Q: The target is a DUF559 domain-containing protein from the Parcubacteria group: MAKVFNKKEQIPIRKRLRNNITKSEMILWKYLKGSQMNGWKFRRQQGIGNYIVDFYCPDLKIVVEVDGLTHSEEVVFEKDEVRQEYLENLGLKVVRYNSQDIFYKINDVLEGLYNICLELSKANV

The starting minibinder is: SVVEELKKQLKKFKKVLKEFQKVSNLNAEDKKFLEDMELLFDYAQDGYDDAEAGSYIAEEALQKQVDLLIAGRKEMEKVVEQKRQQ

The predicted pose of the binder on its target:
Amino acid sequence: MAKVFNKKEQIPIRKRLRNNITKSEMILWKYLKGSQMNGWKFRRQQGIGNYIVDFYCPDLKIVVEVDGLTHSEEVVFEKDEVRQEYLENLGLKVVRYNSQDIFYKINDVLEGLYNICLELSKANV
Amino acid sequence: SVVEELKKQLKKFKKVLKEFQKVSNLNAEDKKFLEDMELLFDYAQDGYDDAEAGSYIAEEALQKQVDLLIAGRKEMEKVVEQKRQQ
């Protein structure tokens, strides 16, 4: 079986990483791993139902997703809404960040995420 | 298994990364590439450690990490070899 990256190896690795959702996920993980955000333990690539979510903190019941959207098609929006509704019906908070904000405004992303997580940690539900 | 392949590729990647880190006179593009490879290594190592501890990580996510490690290692080898030939 040909590896998935055989097609992508026609594009140099340096270009594949530029503005890549995978790189944005790696950057965000750098700041979430090891419980370094106020001791909250995040897991990555967690299966929840039929979905694989980018990051998940069980103690807070929060899912964090990284999107590559700068412009999106209507079909993509509908799939995201269905996915988000499913996760929310399980009692999970879902937050989304686009990769551009992670690349260029990571401190704003981290501050916003921290505040959401702090509010979740104070909730009695 | 993909976890065994990830372990194998991490070992190979780490060896070349250490050589790449020793290269002097990297241009700005290669310095950025080094930073990206350090990020990739830490990310993939964490993925291996989680999988080894029994934590769930989707198999396709682990395979993606394997493929990135292979591609990154080959590109790092090119830079290291170019500097040896100076």

A: Every structure and outcome here is a computed prediction, with nothing measured in a lab.

Q: Does Tyr43→Asp in the binder improve recognition of the target?

A: No, predicted recognition is far worse. Tyr43, in helix 2, lies against the target's Met26, Trp29 and Arg44 and hydrogen-bonds to that arginine. With aspartate, no reliable binding arrangement emerges, probably because a small charged group cannot replace the ring.

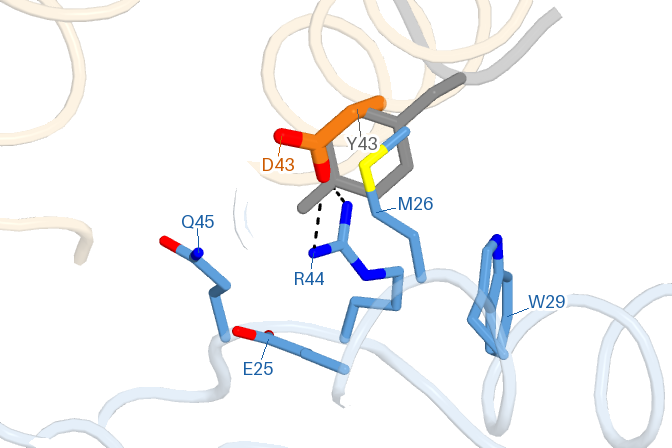
Tyr43→Asp, with the old side chain gray, the new one orange, and target residues including Met26, Trp29 and Arg44 blue. Dashes in these pictures mark polar contacts in a single prediction; the text goes by what most predictions agree on, which may be fewer bonds.

Q: How does Val79→Thr rate for binding?

A: Beneficial, most likely, and this mutant becomes the current lead. Valine in helix 3 only grazes the target's Arg14, whereas similarly sized threonine brings a hydroxyl and hydrogen-bonds to it. The binder's Glu29 also gains a salt bridge to target Arg18, and both links may help.

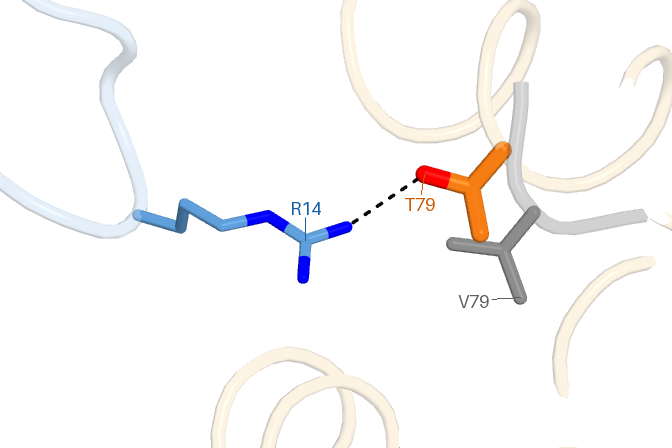
Val79→Thr beside the target's Arg14.

Q: Is Leu39→Ile a gain, a loss or neutral?

A: A large predicted loss against the current lead. Both side chains rest on the target's Met26 from helix 2, so the contacts don't explain it. Isoleucine branches nearer the backbone, which may suit this helix less well.

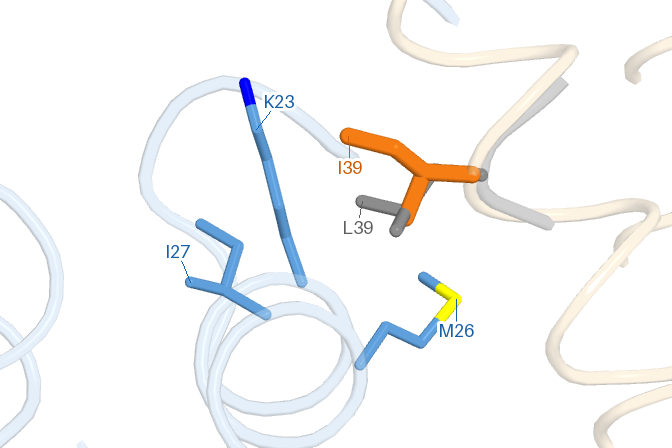
Leu39→Ile with the target's Lys23, Met26 and Ile27.

Q: Does Leu40→Gln improve recognition?

A: No, modelled recognition worsens. Leucine in helix 2 sits against the target's Met26, which polar glutamine hardly reaches. The binder's Phe33 and Asp36 also lose their packing with target Ile13 and Lys23, respectively, and its Tyr43 loses a hydrogen bond to target Arg44. Leucine seems to help seat its neighbours.

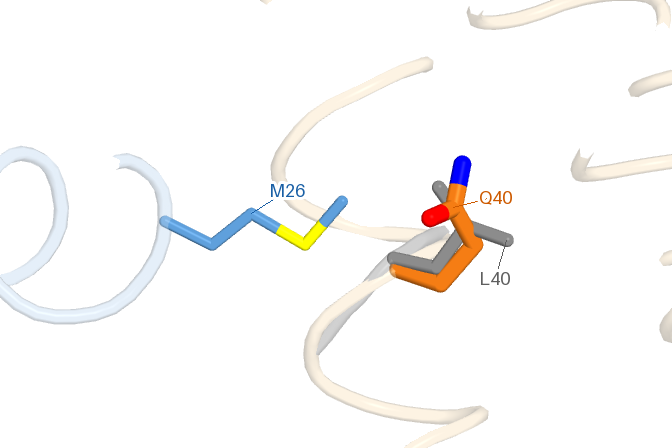
Leu40→Gln beside the target's Met26.

Q: How would you rate Val2→Ile?

A: Neutral, most likely, so valine stays. Neither side chain at this helix 1 position keeps any lasting contact with the target.

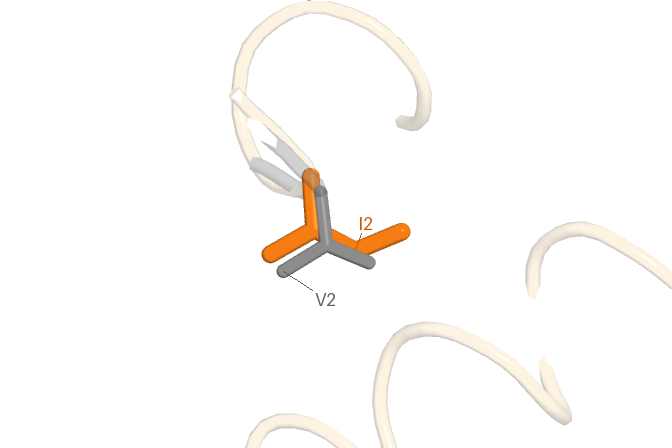
Val2→Ile, with no target residue near enough to draw.

Q: Gain, loss or neutral for Tyr56→Gly?

A: A predicted gain, which joins Thr79 in the current lead. The loop tyrosine lies against the target's Gln46 and Gly47, while glycine only brushes these and neighbouring Gln45. Reduced contact doesn't explain the gain, though a more flexible loop might settle more comfortably.

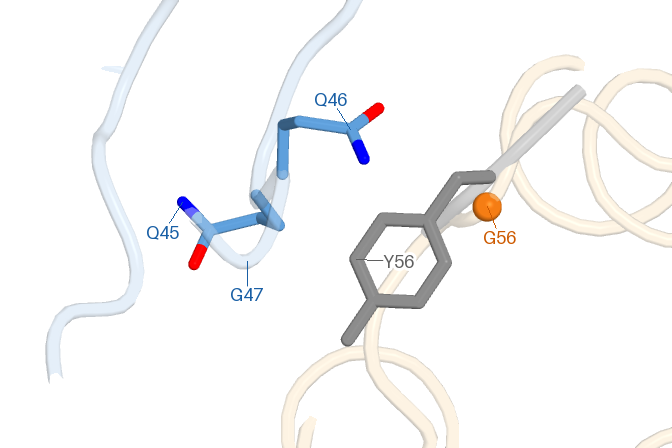
Tyr56→Gly with the target's Gln45, Gln46 and Gly47.

Q: Is the target recognized better with Glu75→Phe?

A: No, recognition is predicted to worsen. Glu75, in helix 3, nestles against the target's Pro12, Ile13 and Arg14, hydrogen-bonds to the backbone of the latter two, and forms a salt bridge with the arginine. Phenylalanine keeps only the packing with Ile13 and Arg14. The binder's Thr79 also loses its bond to Arg14, although its Glu29 gains a salt bridge there. Packing apparently cannot replace the polar network.

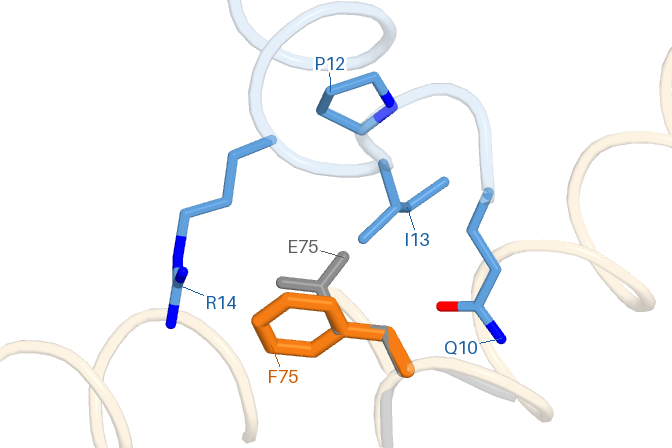
Glu75→Phe with the target's Pro12, Ile13 and Arg14.

Q: What is the rating for Ala61→Gly?

A: Harmful, most likely. Alanine's methyl group, on helix 3, rests against the target's Gln45, which glycine scarcely touches. Elsewhere, binder Glu75 leaves target Pro12, while binder Glu29 and Lys64 pick up target Arg14 and Thr22, respectively. Removing the methyl may cost both a snug contact and helix stability.

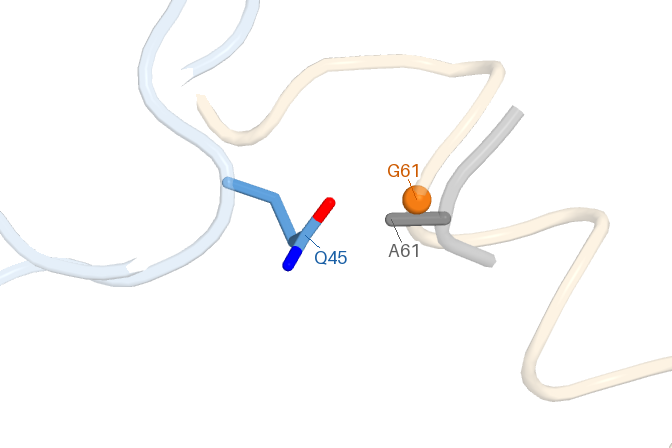
Ala61→Gly beside the target's Gln45.

Q: Which label fits Phe33→Leu: gain, loss or neutral?

A: Loss, by prediction. From helix 2, phenylalanine spans the target's Ile13 and Arg14, but leucine reaches only Arg14. The binder's Asp36 and Glu75 also lose some packing, though its Glu29 gains a hydrogen bond. The broad ring probably covers this patch better.

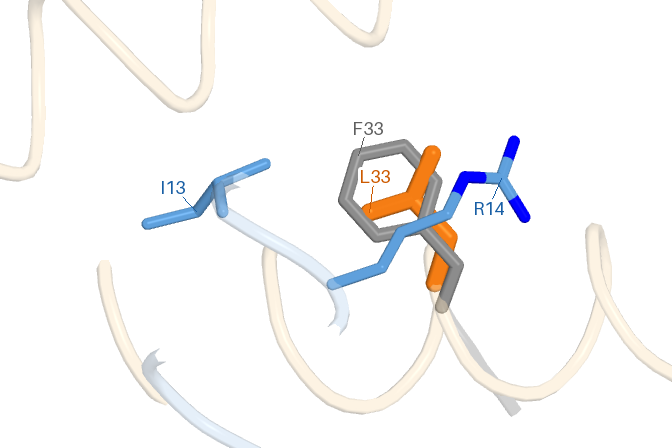
Phe33→Leu with the target's Ile13 and Arg14.

Q: Does Ala61→Thr give better recognition?

A: No, computed recognition is far worse. Threonine meets the target's Gln45 as alanine does, but the backbone-to-backbone hydrogen bond between binder Ala58 and that glutamine disappears. Binder Asp46 gains a hydrogen bond to target Arg44. The branched side chain may be too bulky, nudging the nearby loop out of place.

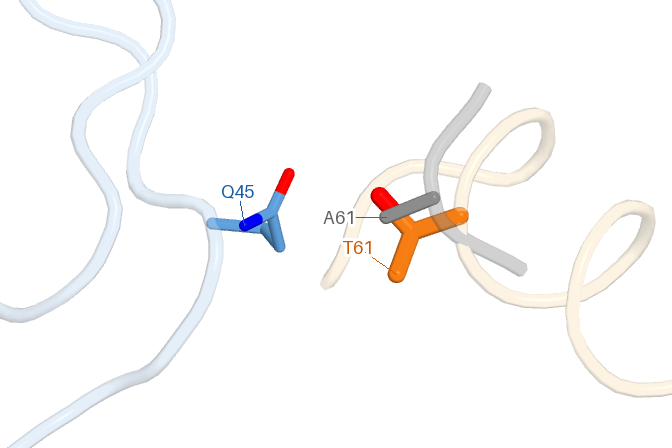
Ala61→Thr beside the target's Gln45.

Q: How does Glu75→Lys rate?

A: Very harmful, most likely. Lysine holds none of glutamate's contacts with the target's Pro12, Ile13 and Arg14. The binder's Asp30 loses its salt bridge to Arg14 too, and its Phe33 comes away from the patch, though its Asp46 gains a bond to target Arg44. A positive charge facing arginine plausibly repels this end of the interface.

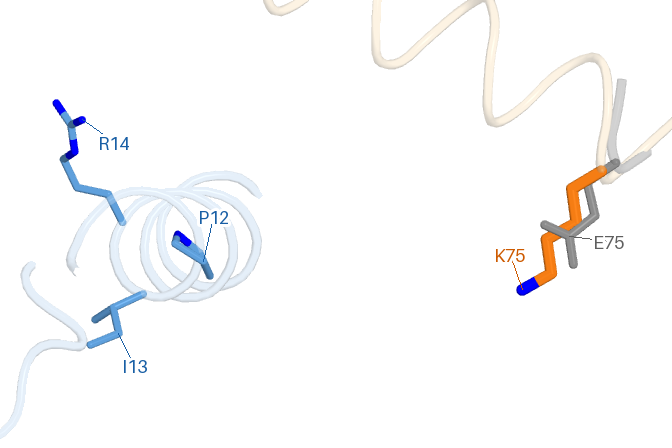
Glu75→Lys with the target's Pro12, Ile13 and Arg14.

Q: Would you call Leu40→Val a gain, a loss or neutral?

A: A predicted loss. Valine still contacts the target's Met26, while binder Glu75 slips off target Pro12. That explains little, but together with the glutamine mutant it suggests that both leucine's reach and its nonpolar character matter.

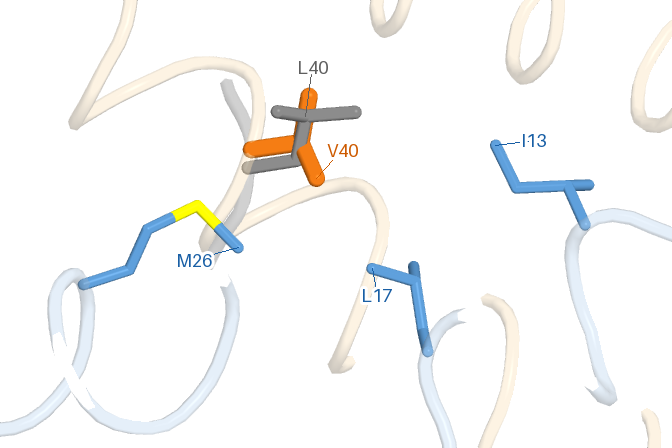
Leu40→Val with the target's Ile13, Leu17 and Met26.

Q: Does Tyr43→Phe improve recognition?

A: Yes, predicted recognition improves, and the current lead takes on this change. The ring still lies against the target's Met26, Trp29 and Arg44, and the backbone hydrogen bond with Arg44 remains. Tyrosine's other bond to that arginine goes, while the binder's loop residue Ile57 now packs there. The hydroxyl appears dispensable, and removing it may permit a closer fit.

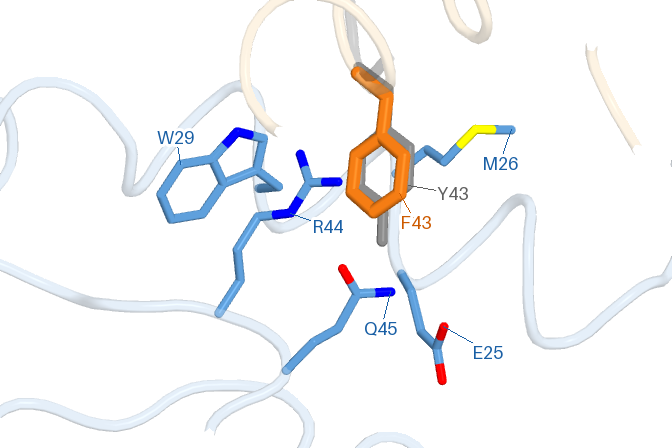
Tyr43→Phe with the target's Met26, Trp29 and Arg44.

Q: How would you rate Asp36→Trp?

A: Very harmful, most likely. Aspartate in helix 2 forms a salt bridge with the target's Lys23. Tryptophan gives that up and spreads across target Leu17, Arg18 and Lys23. Binder Phe33 gains target Leu17, but both it and binder Ala71 lose target Ile13, and the bridge from binder Glu29 to Arg18 breaks. Lost charge and added bulk may both contribute.

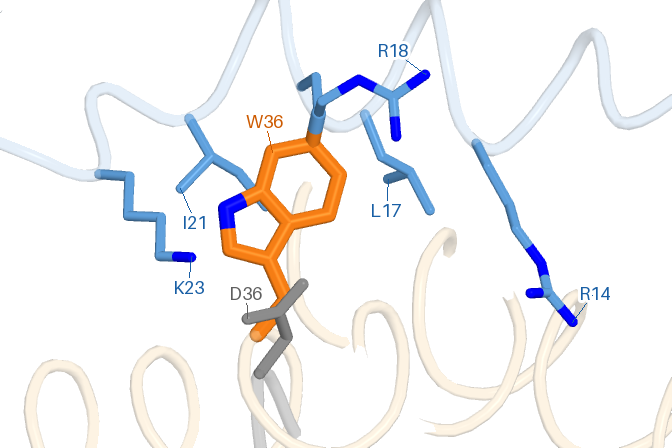
Asp36→Trp with the target's Leu17, Arg18 and Lys23.

Q: Is Phe43→Glu a gain, a loss or neutral?

A: A large predicted loss. With the ring gone from the target's Met26, Trp29 and Arg44, the binder cannot be placed with any certainty. As with aspartate, a nearby arginine seems insufficient to make an acid welcome here.

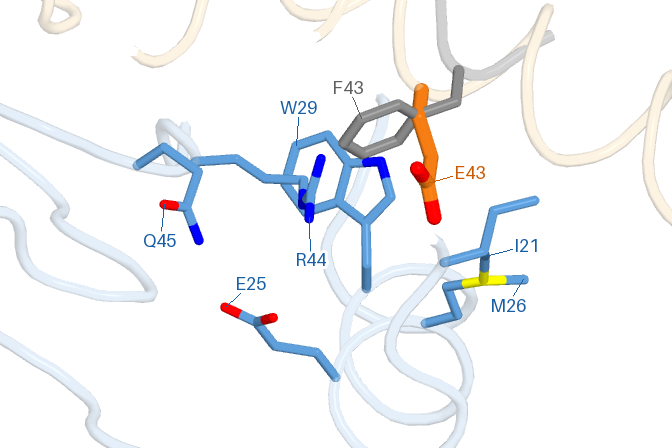
Phe43→Glu with the target's Glu25, Met26, Trp29 and Arg44.

Q: Does Glu29→Gln improve recognition?

A: No, modelled recognition is about the same, so glutamate stays. Its salt bridge from helix 2 to the target's Arg18 gives way to a glancing contact with target Arg14, suggesting that this bridge contributes little.

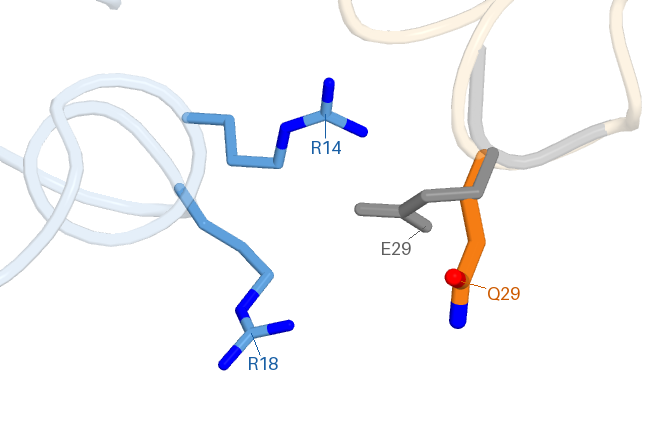
Glu29→Gln with the target's Arg14 and Arg18.

Q: Which design comes out best overall?

A: The Tyr43→Phe/Tyr56→Gly/Val79→Thr mutant, which has a confidently modelled interface and is predicted to be far better than the start: SVVEELKKQLKKFKKVLKEFQKVSNLNAEDKKFLEDMELLFDFAQDGYDDAEAGSGIAEEALQKQVDLLIAGRKEMEKTVEQKRQQ

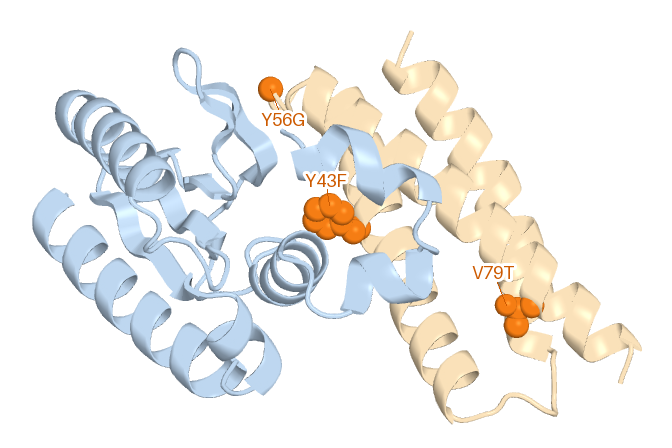
The final complex, with the target pale blue, the binder pale orange, and side chains that differ from the start as orange spheres.

Q: What does this target want from a binder?

A: The predictions favor an aromatic ring at binder position 43, preferably phenylalanine, against the target's Met26, Trp29 and Arg44, with leucines at 39 and 40 also meeting Met26. Around target Ile13 and Arg14, they favor the binder's Phe33 for packing, Glu75 for charge pairing and backbone hydrogen bonds, and Thr79 for a further hydrogen bond. Binder Asp36 suits target Lys23, alanine seems the best size tried at 61, and glycine is preferred to tyrosine at 56.

They argue against acids at binder position 43, lysine or phenylalanine at 75, tryptophan at 36 and glutamine at 40. Even modest swaps, such as isoleucine at 39, valine at 40, leucine at 33, and glycine or threonine at 61, are expected to weaken binding.